# A minibinder at the surface of a phage neck terminator protein

The starting design was a 70-residue minibinder, modelled against a phage neck terminator protein from Campylobacter.

Target sequence: MMGLRAMIAKALKLPDERVRGEYKNELNDDRPYITLSVLSSTQRGRERKFKDEEEFITSSREAVISINAFGRNAMAVLESLNAIFYTNEALDELKRIKMSLINVGSIKNLTLAIGAGAQERGAFDITVGYIKRIKKEQFGIQTAQIMIKGE

Starting design: SEEENNELLMRRLILLAGIFLETLEKLGMAEGMIFIFSVADDEKILDQEQLKEAVKEAEEIDAEEEKENN

The binder's first helix lay across the target. Its early turns made polar contacts with target S41, R61, Y130 and K132, and its later turns covered a hydrophobic patch that included target L36, L81 and F85. A loop then led into a strand, and this stretch made backbone hydrogen bonds on both sides, to target R18 and R20 and to target P32, I34, L36 and V38.

Every structure and outcome here came from computed predictions of the interface, not from measurement. Each variant was made from the running best and compared with it, and swaps always refer to the binder.

## The loop, the strand and the helix beside them

We begin with G32D, at a loop glycine that only grazed target R18, R31 and P32. Predicted binding was essentially unchanged, and the starting design remained the running best. The aspartate rested against target R31, but placing an acid beside this arginine apparently added little.

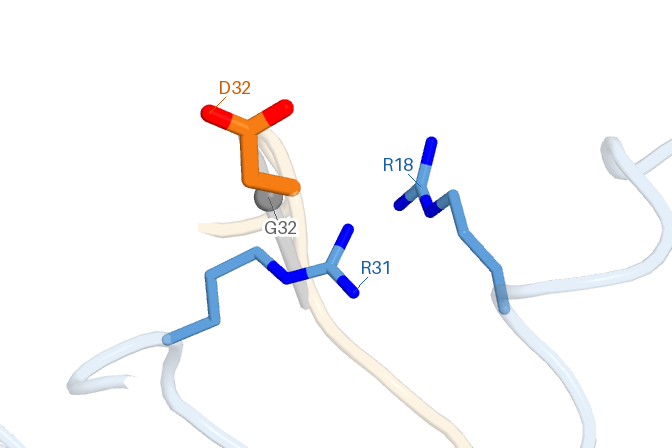
G32D beside target R18 and R31, with the old side chain in gray, the new one in orange and target residues in blue. These views use one predicted model apiece and draw its polar contacts as dashes; the text goes by what most predictions agree on, which may be fewer bonds.

In the strand, I36L replaced an isoleucine that lay against target R20, E22, L27, Y33 and T35 while its backbone paired with target I34 and L36. The swap reduced predicted binding, and the binder could not be placed reliably. Leucine has the same size but branches farther from the backbone, so shape or strand preference probably mattered.

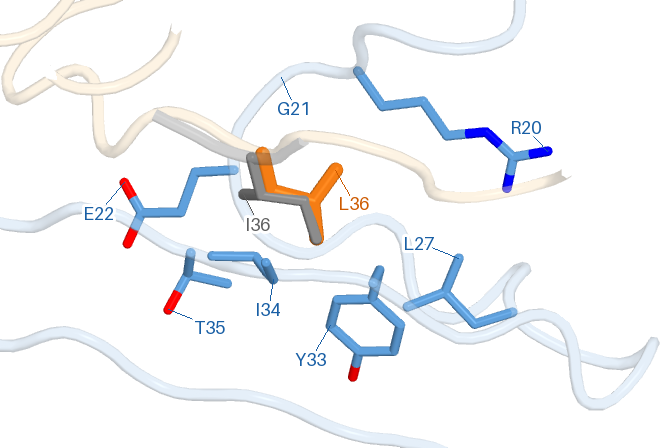
I36L among target R20, E22, L27, Y33 and T35.

On the helix, R12D changed an arginine that hydrogen-bonded to the backbone of target I97 and leaned on target K98 and M99. Predicted binding was reduced, with the new contacts uncertain. A backbone carbonyl needs a hydrogen-bond donor, and the short, acidic aspartate presumably could not supply one.

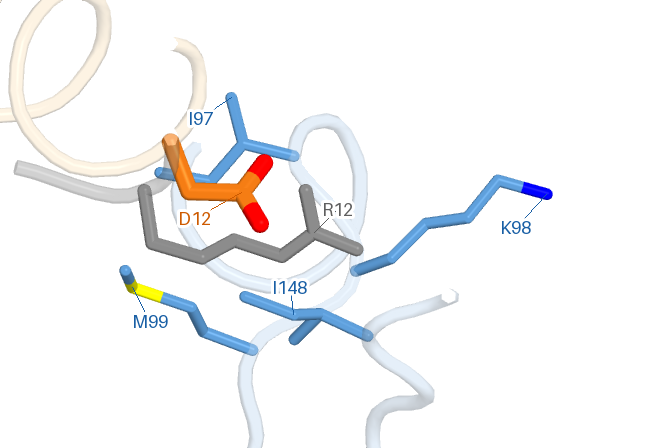
R12D near target I97, K98 and M99.

The next variant combined G18K, at a glycine that brushed target L12, with F20H, at a ring nestled among target L36, I67, L81, I84 and F85. Together they greatly reduced predicted binding and left no dependable arrangement. Histidine may have been too polar for that patch, or lysine too bulky for the glycine's space; the pair did not separate these possibilities.

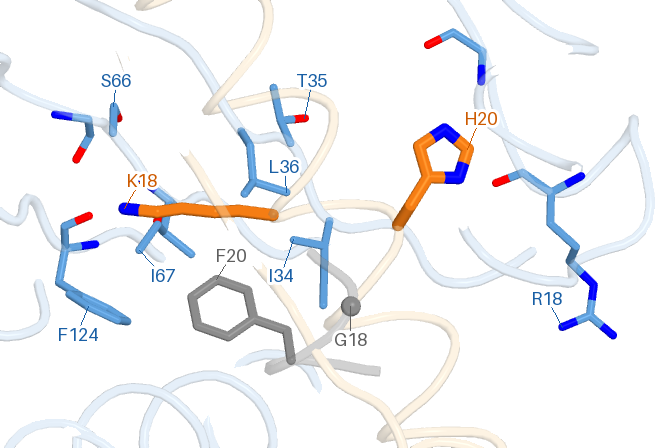
F20H and G18K overlaid on the earlier design's pose, with target residues including R18, R20, L36 and I67.

L13M came with K52F. Binder L13 touched target L36, V38 and I65, whereas K52, in the second helix, had no lasting target partner. The result was reduced predicted binding and an unresolved placement. Flexible methionine may have fitted less snugly, although the new phenylalanine could also have disturbed the binder itself.

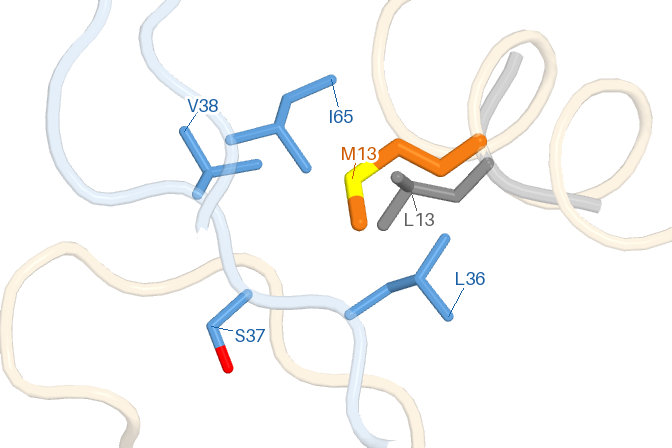
L13M beside target L36, S37, V38 and I65.

One helical turn earlier, L9Q replaced a leucine seated against target V38 and Y130. Predicted binding was reduced. No trustworthy structure emerged, but a polar amide was probably a poor partner for a valine and an aromatic ring.

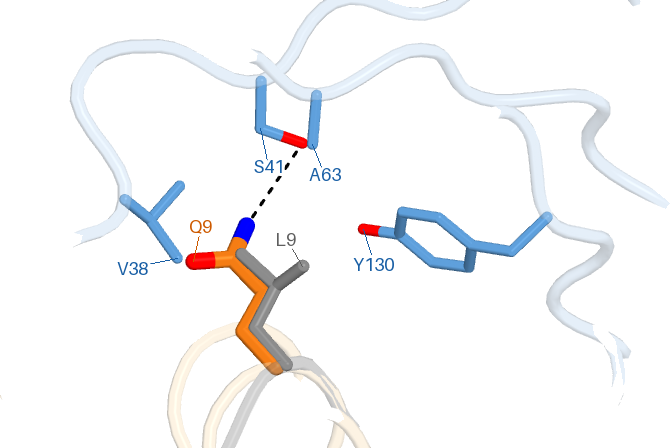
L9Q with target V38, S41, A63 and Y130.

Another variant paired L24W with V55L. Binder L24 met target V77 and L81, while V55 made no regular contact with the target. This pair reduced predicted binding, leaving the docking uncertain. Tryptophan may have been too large for the leucine's place, though an effect of V55L could not be excluded.

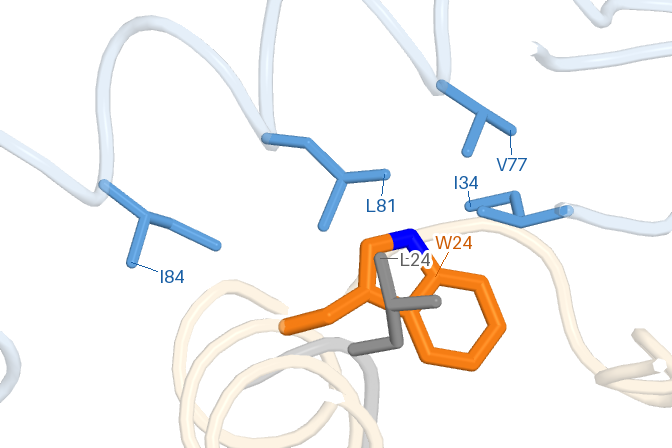
L24W near target I34, V77, L81 and I84.

## The strand's flanking loops and the helix arginine

M33Q and V55F changed a loop methionine lying among target P32, Y33, I34 and V77, along with that same second-helix valine. Predicted binding was sharply reduced, and no clear complex formed in the model. Glutamine may have weakened a hydrophobic contact, phenylalanine may have crowded the binder's fold, or both.

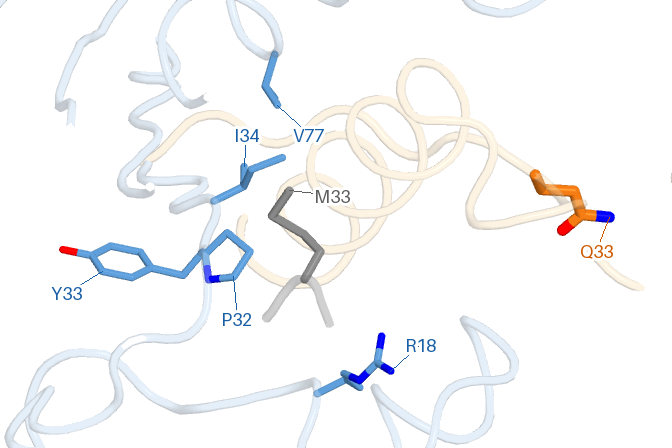
M33Q overlaid on the earlier design's pose, near target P32, Y33, I34 and V77.

Just beyond the strand, A40L enlarged a loop alanine that had no consistent contact with the target. It greatly reduced predicted binding, and the binder's position became uncertain. The contacts did not explain this, although there may simply have been no room for leucine.

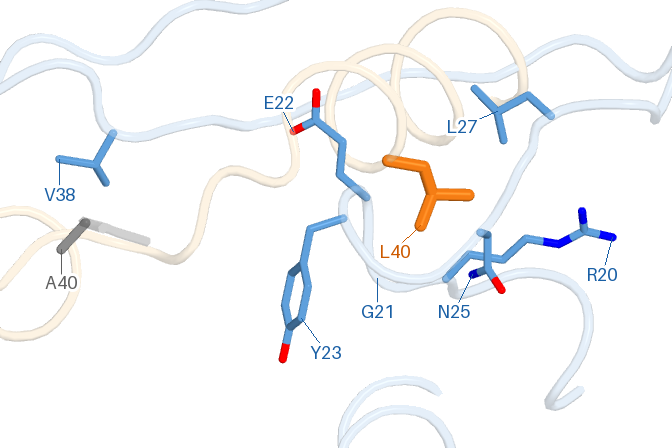
A40L overlaid on the earlier design's pose, with target R20, E22, Y23 and V38 among the residues shown.

R12E returned to the arginine that reached the backbone of target I97 and touched target K98 and M99. Predicted binding was reduced, without a reliable structure to inspect. Glutamate is longer than aspartate, yet both fell short, which suggested a need for arginine's donor groups, positive charge or full reach.

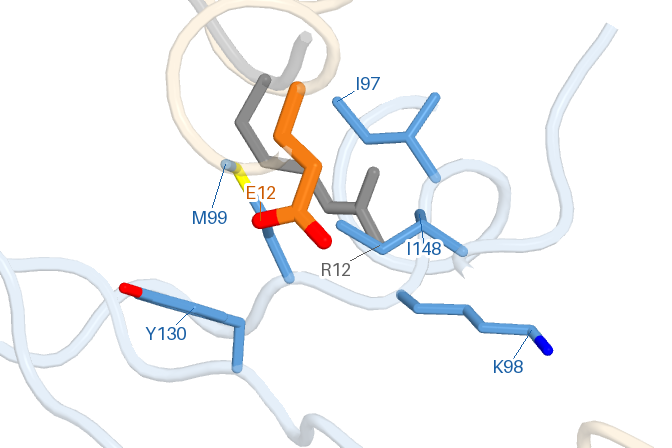
R12E near target I97, K98, M99 and Y130.

In the loop before the strand, E31P replaced a glutamate in only glancing contact with target R18 and P32. The variant showed reduced predicted binding and no settled placement. With so little contact to lose, the likelier cause was proline's restriction of the backbone at this position.

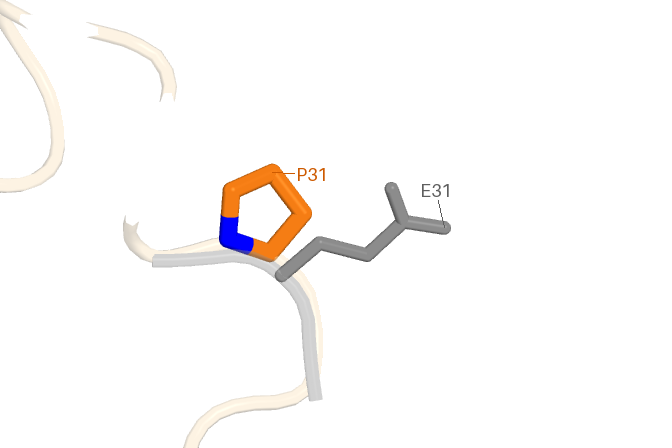
E31P, with no target residue close enough to be drawn.

G32N and I36V revisited the glycine that skimmed target R18, R31 and P32 and the isoleucine that sat against target Y33, T35 and their neighbours. Predicted binding was reduced, and the new contacts could not be trusted. The earlier single swaps made the smaller valine the likelier cause, but this variant did not isolate it.

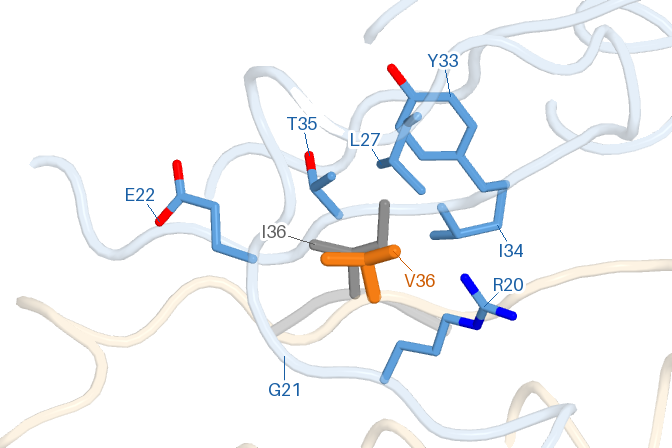
I36V among target R20, E22, L27, Y33 and T35.

At the entrance to the strand came I34P. The binder's isoleucine touched target R18, R20, R31 and Y33, and its backbone bonded to target P32 and I34. Predicted binding was greatly improved, and this variant became the running best.

The binder shifted, leaving the proline against target R31. Binder L9 gained contact with target A63, binder A17 with target L36, and binder F37 with target I34. Meanwhile, binder R12, L13 and I14 lost target K98, L36 and I8, respectively. Proline itself touched less than isoleucine had, so it probably worked by shaping the loop and reseating the binder.

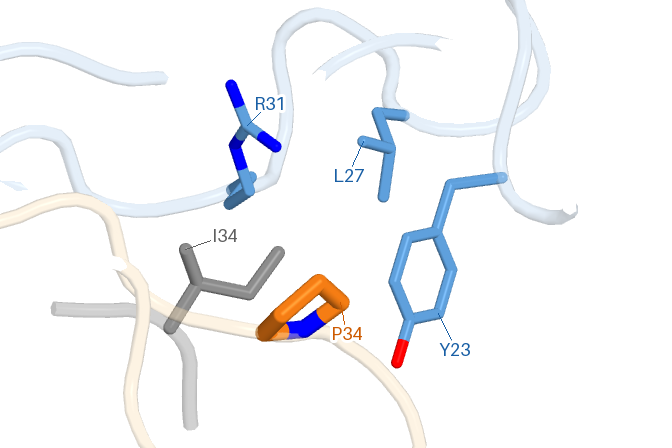
I34P with the old binder overlaid on the new pose, near target Y23, L27 and R31.

## Around target L36

With P34 carried forward, L16K changed a helix leucine that rested on target L36 and F85. Predicted binding was greatly reduced. The complex was left poorly defined, plausibly because burying a charge among hydrophobic side chains is costly.

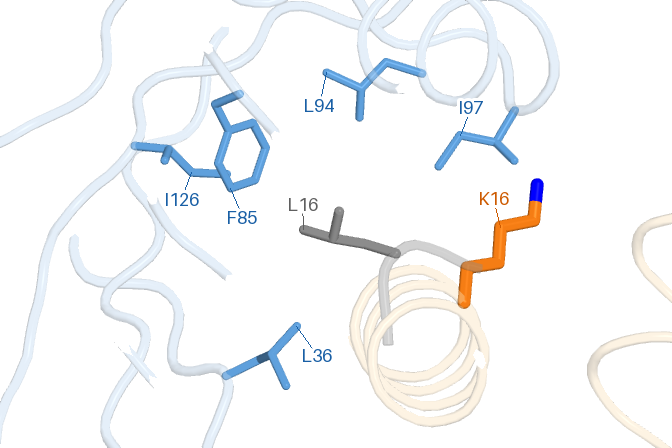
L16K overlaid on the earlier design's pose, among target L36, F85, L94, I97 and I126.

F37M and E43M came together. Binder F37, in the first strand, touched target I34, and E43, in the second strand, had no persistent target contact. The pair brought a large improvement in predicted binding, and both swaps joined P34 in the running best.

The binder moved again. Its M37 lay against target L36, while M43 still had no regular partner. At the start of the helix, binder S1 gained a backbone hydrogen bond to target K132, and binder N5 bonded to target R61 and Y130. Binder L9 lost target A63, and binder S38 gave up a backbone bond to target I34 and a contact with target T35. A slimmer residue at 37 may have let the strand settle, or removing the charge at 43 may have helped; neither swap could be credited alone.

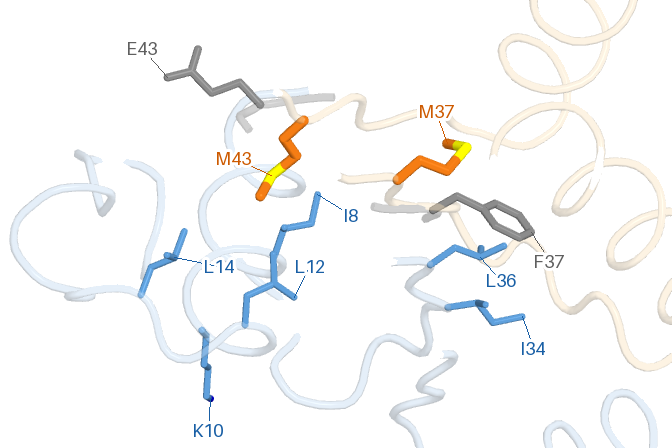
F37M and E43M with target I8, K10, L12, L14, I34 and L36.

M37V then altered the methionine lying on target L36, alongside Q50E at a second-helix position with no stable target contact. Predicted binding was about the same, so neither swap was kept. Valine still met target L36. Binder R12 picked up target K98 and binder L13 picked up target S37, while binder T23 lost target I84. Either hydrophobic side chain seemed adequate at 37.

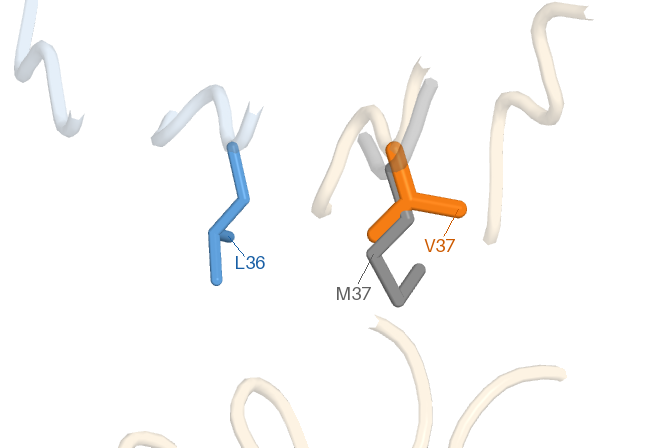
M37V beside target L36.

## The helix tip and the paired strand

Near the end of the first helix, L27M replaced a leucine that made only faint contact with target S80. Predicted binding was strongly reduced, and no reliable placement was found. That faint contact did not explain so large an effect; perhaps leucine helped support the binder's own fold.

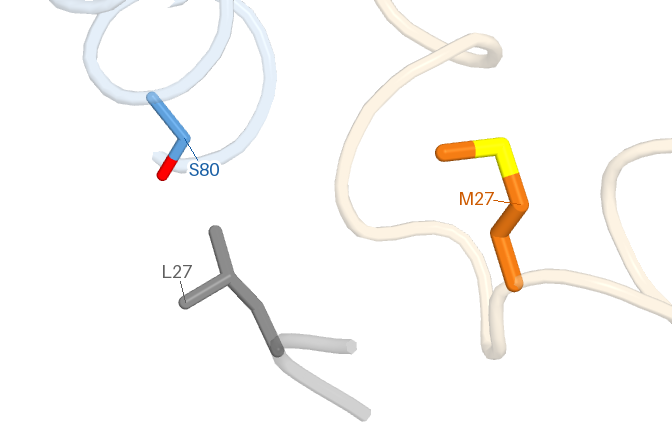
L27M overlaid on the earlier design's pose, beside target S80.

S38T added a methyl group to a serine that hydrogen-bonded to target S37 and paired its backbone with target L36 and V38. This left predicted binding effectively unchanged, and the running best kept its serine. Threonine preserved the backbone bonds and rested against target S37 without the hydrogen bond, suggesting that the strand pairing mattered more.

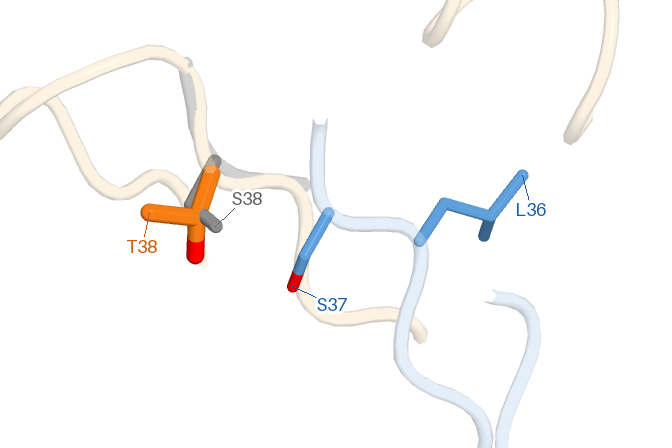
S38T with the old binder overlaid on the new pose, beside target L36 and S37.

P34I put isoleucine back where the binder's proline now touched target Y33 and accepted a backbone hydrogen bond from target I34. Predicted binding was greatly reduced, with no dependable structure, so the proline stayed. Its backbone constraint appeared to matter even with both new methionines present.

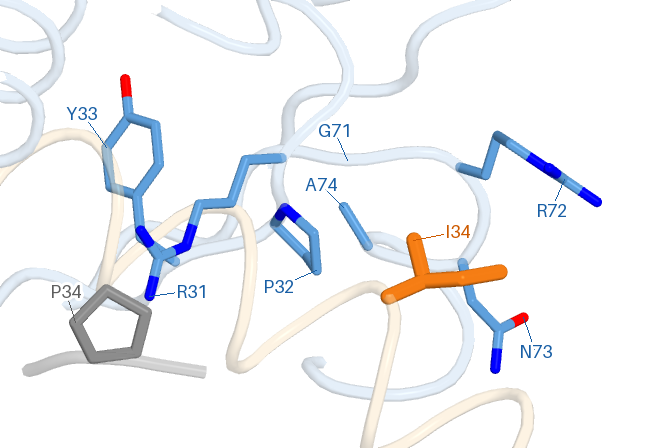
P34I overlaid on the earlier design's pose, near target R31, P32, Y33 and N73.

## The whole interface

The overall best design carried I34P, F37M and E43M. Its predicted binding was greatly improved over the start, and its interface was modelled with confidence.

Final design: SEEENNELLMRRLILLAGIFLETLEKLGMAEGMPFIMSVADDMKILDQEQLKEAVKEAEEIDAEEEKENN

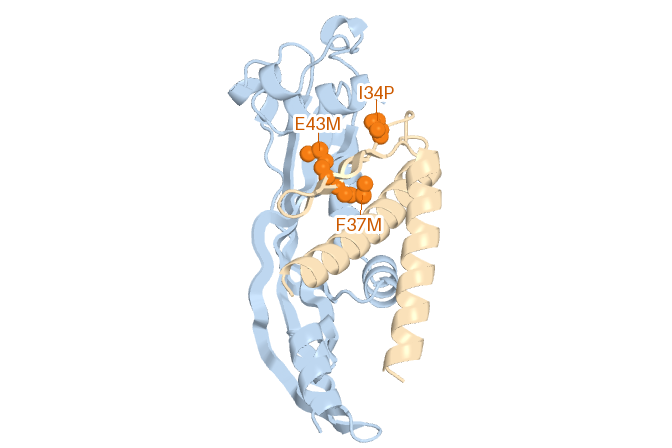
The whole final complex, with the target in pale blue, the binder in pale orange and the side chains changed from the start as orange spheres.

What did this target want from a binder? The predictions favored a hydrophobic helix face, with binder L9 against target V38 and Y130, and binder L16 against target L36 and F85. Binder L13, F20 and L24 extended that face, although they were changed only in paired swaps. At its edge, position 12 favored arginine, a long hydrogen-bond donor that reached the backbone of target I97.

Beside the helix, the predictions favored a strand paired with target I34, L36 and V38, preceded by the binder's hydrophobic M33 and entered through proline at 34. Isoleucine suited position 36, methionine or valine served at 37, and serine or threonine at 38.

The predictions disfavored polar or charged residues on the hydrophobic face, acids at 12 and proline at 31. They also favored keeping binder L27 and A40, so a position with little target contact was not necessarily free to change.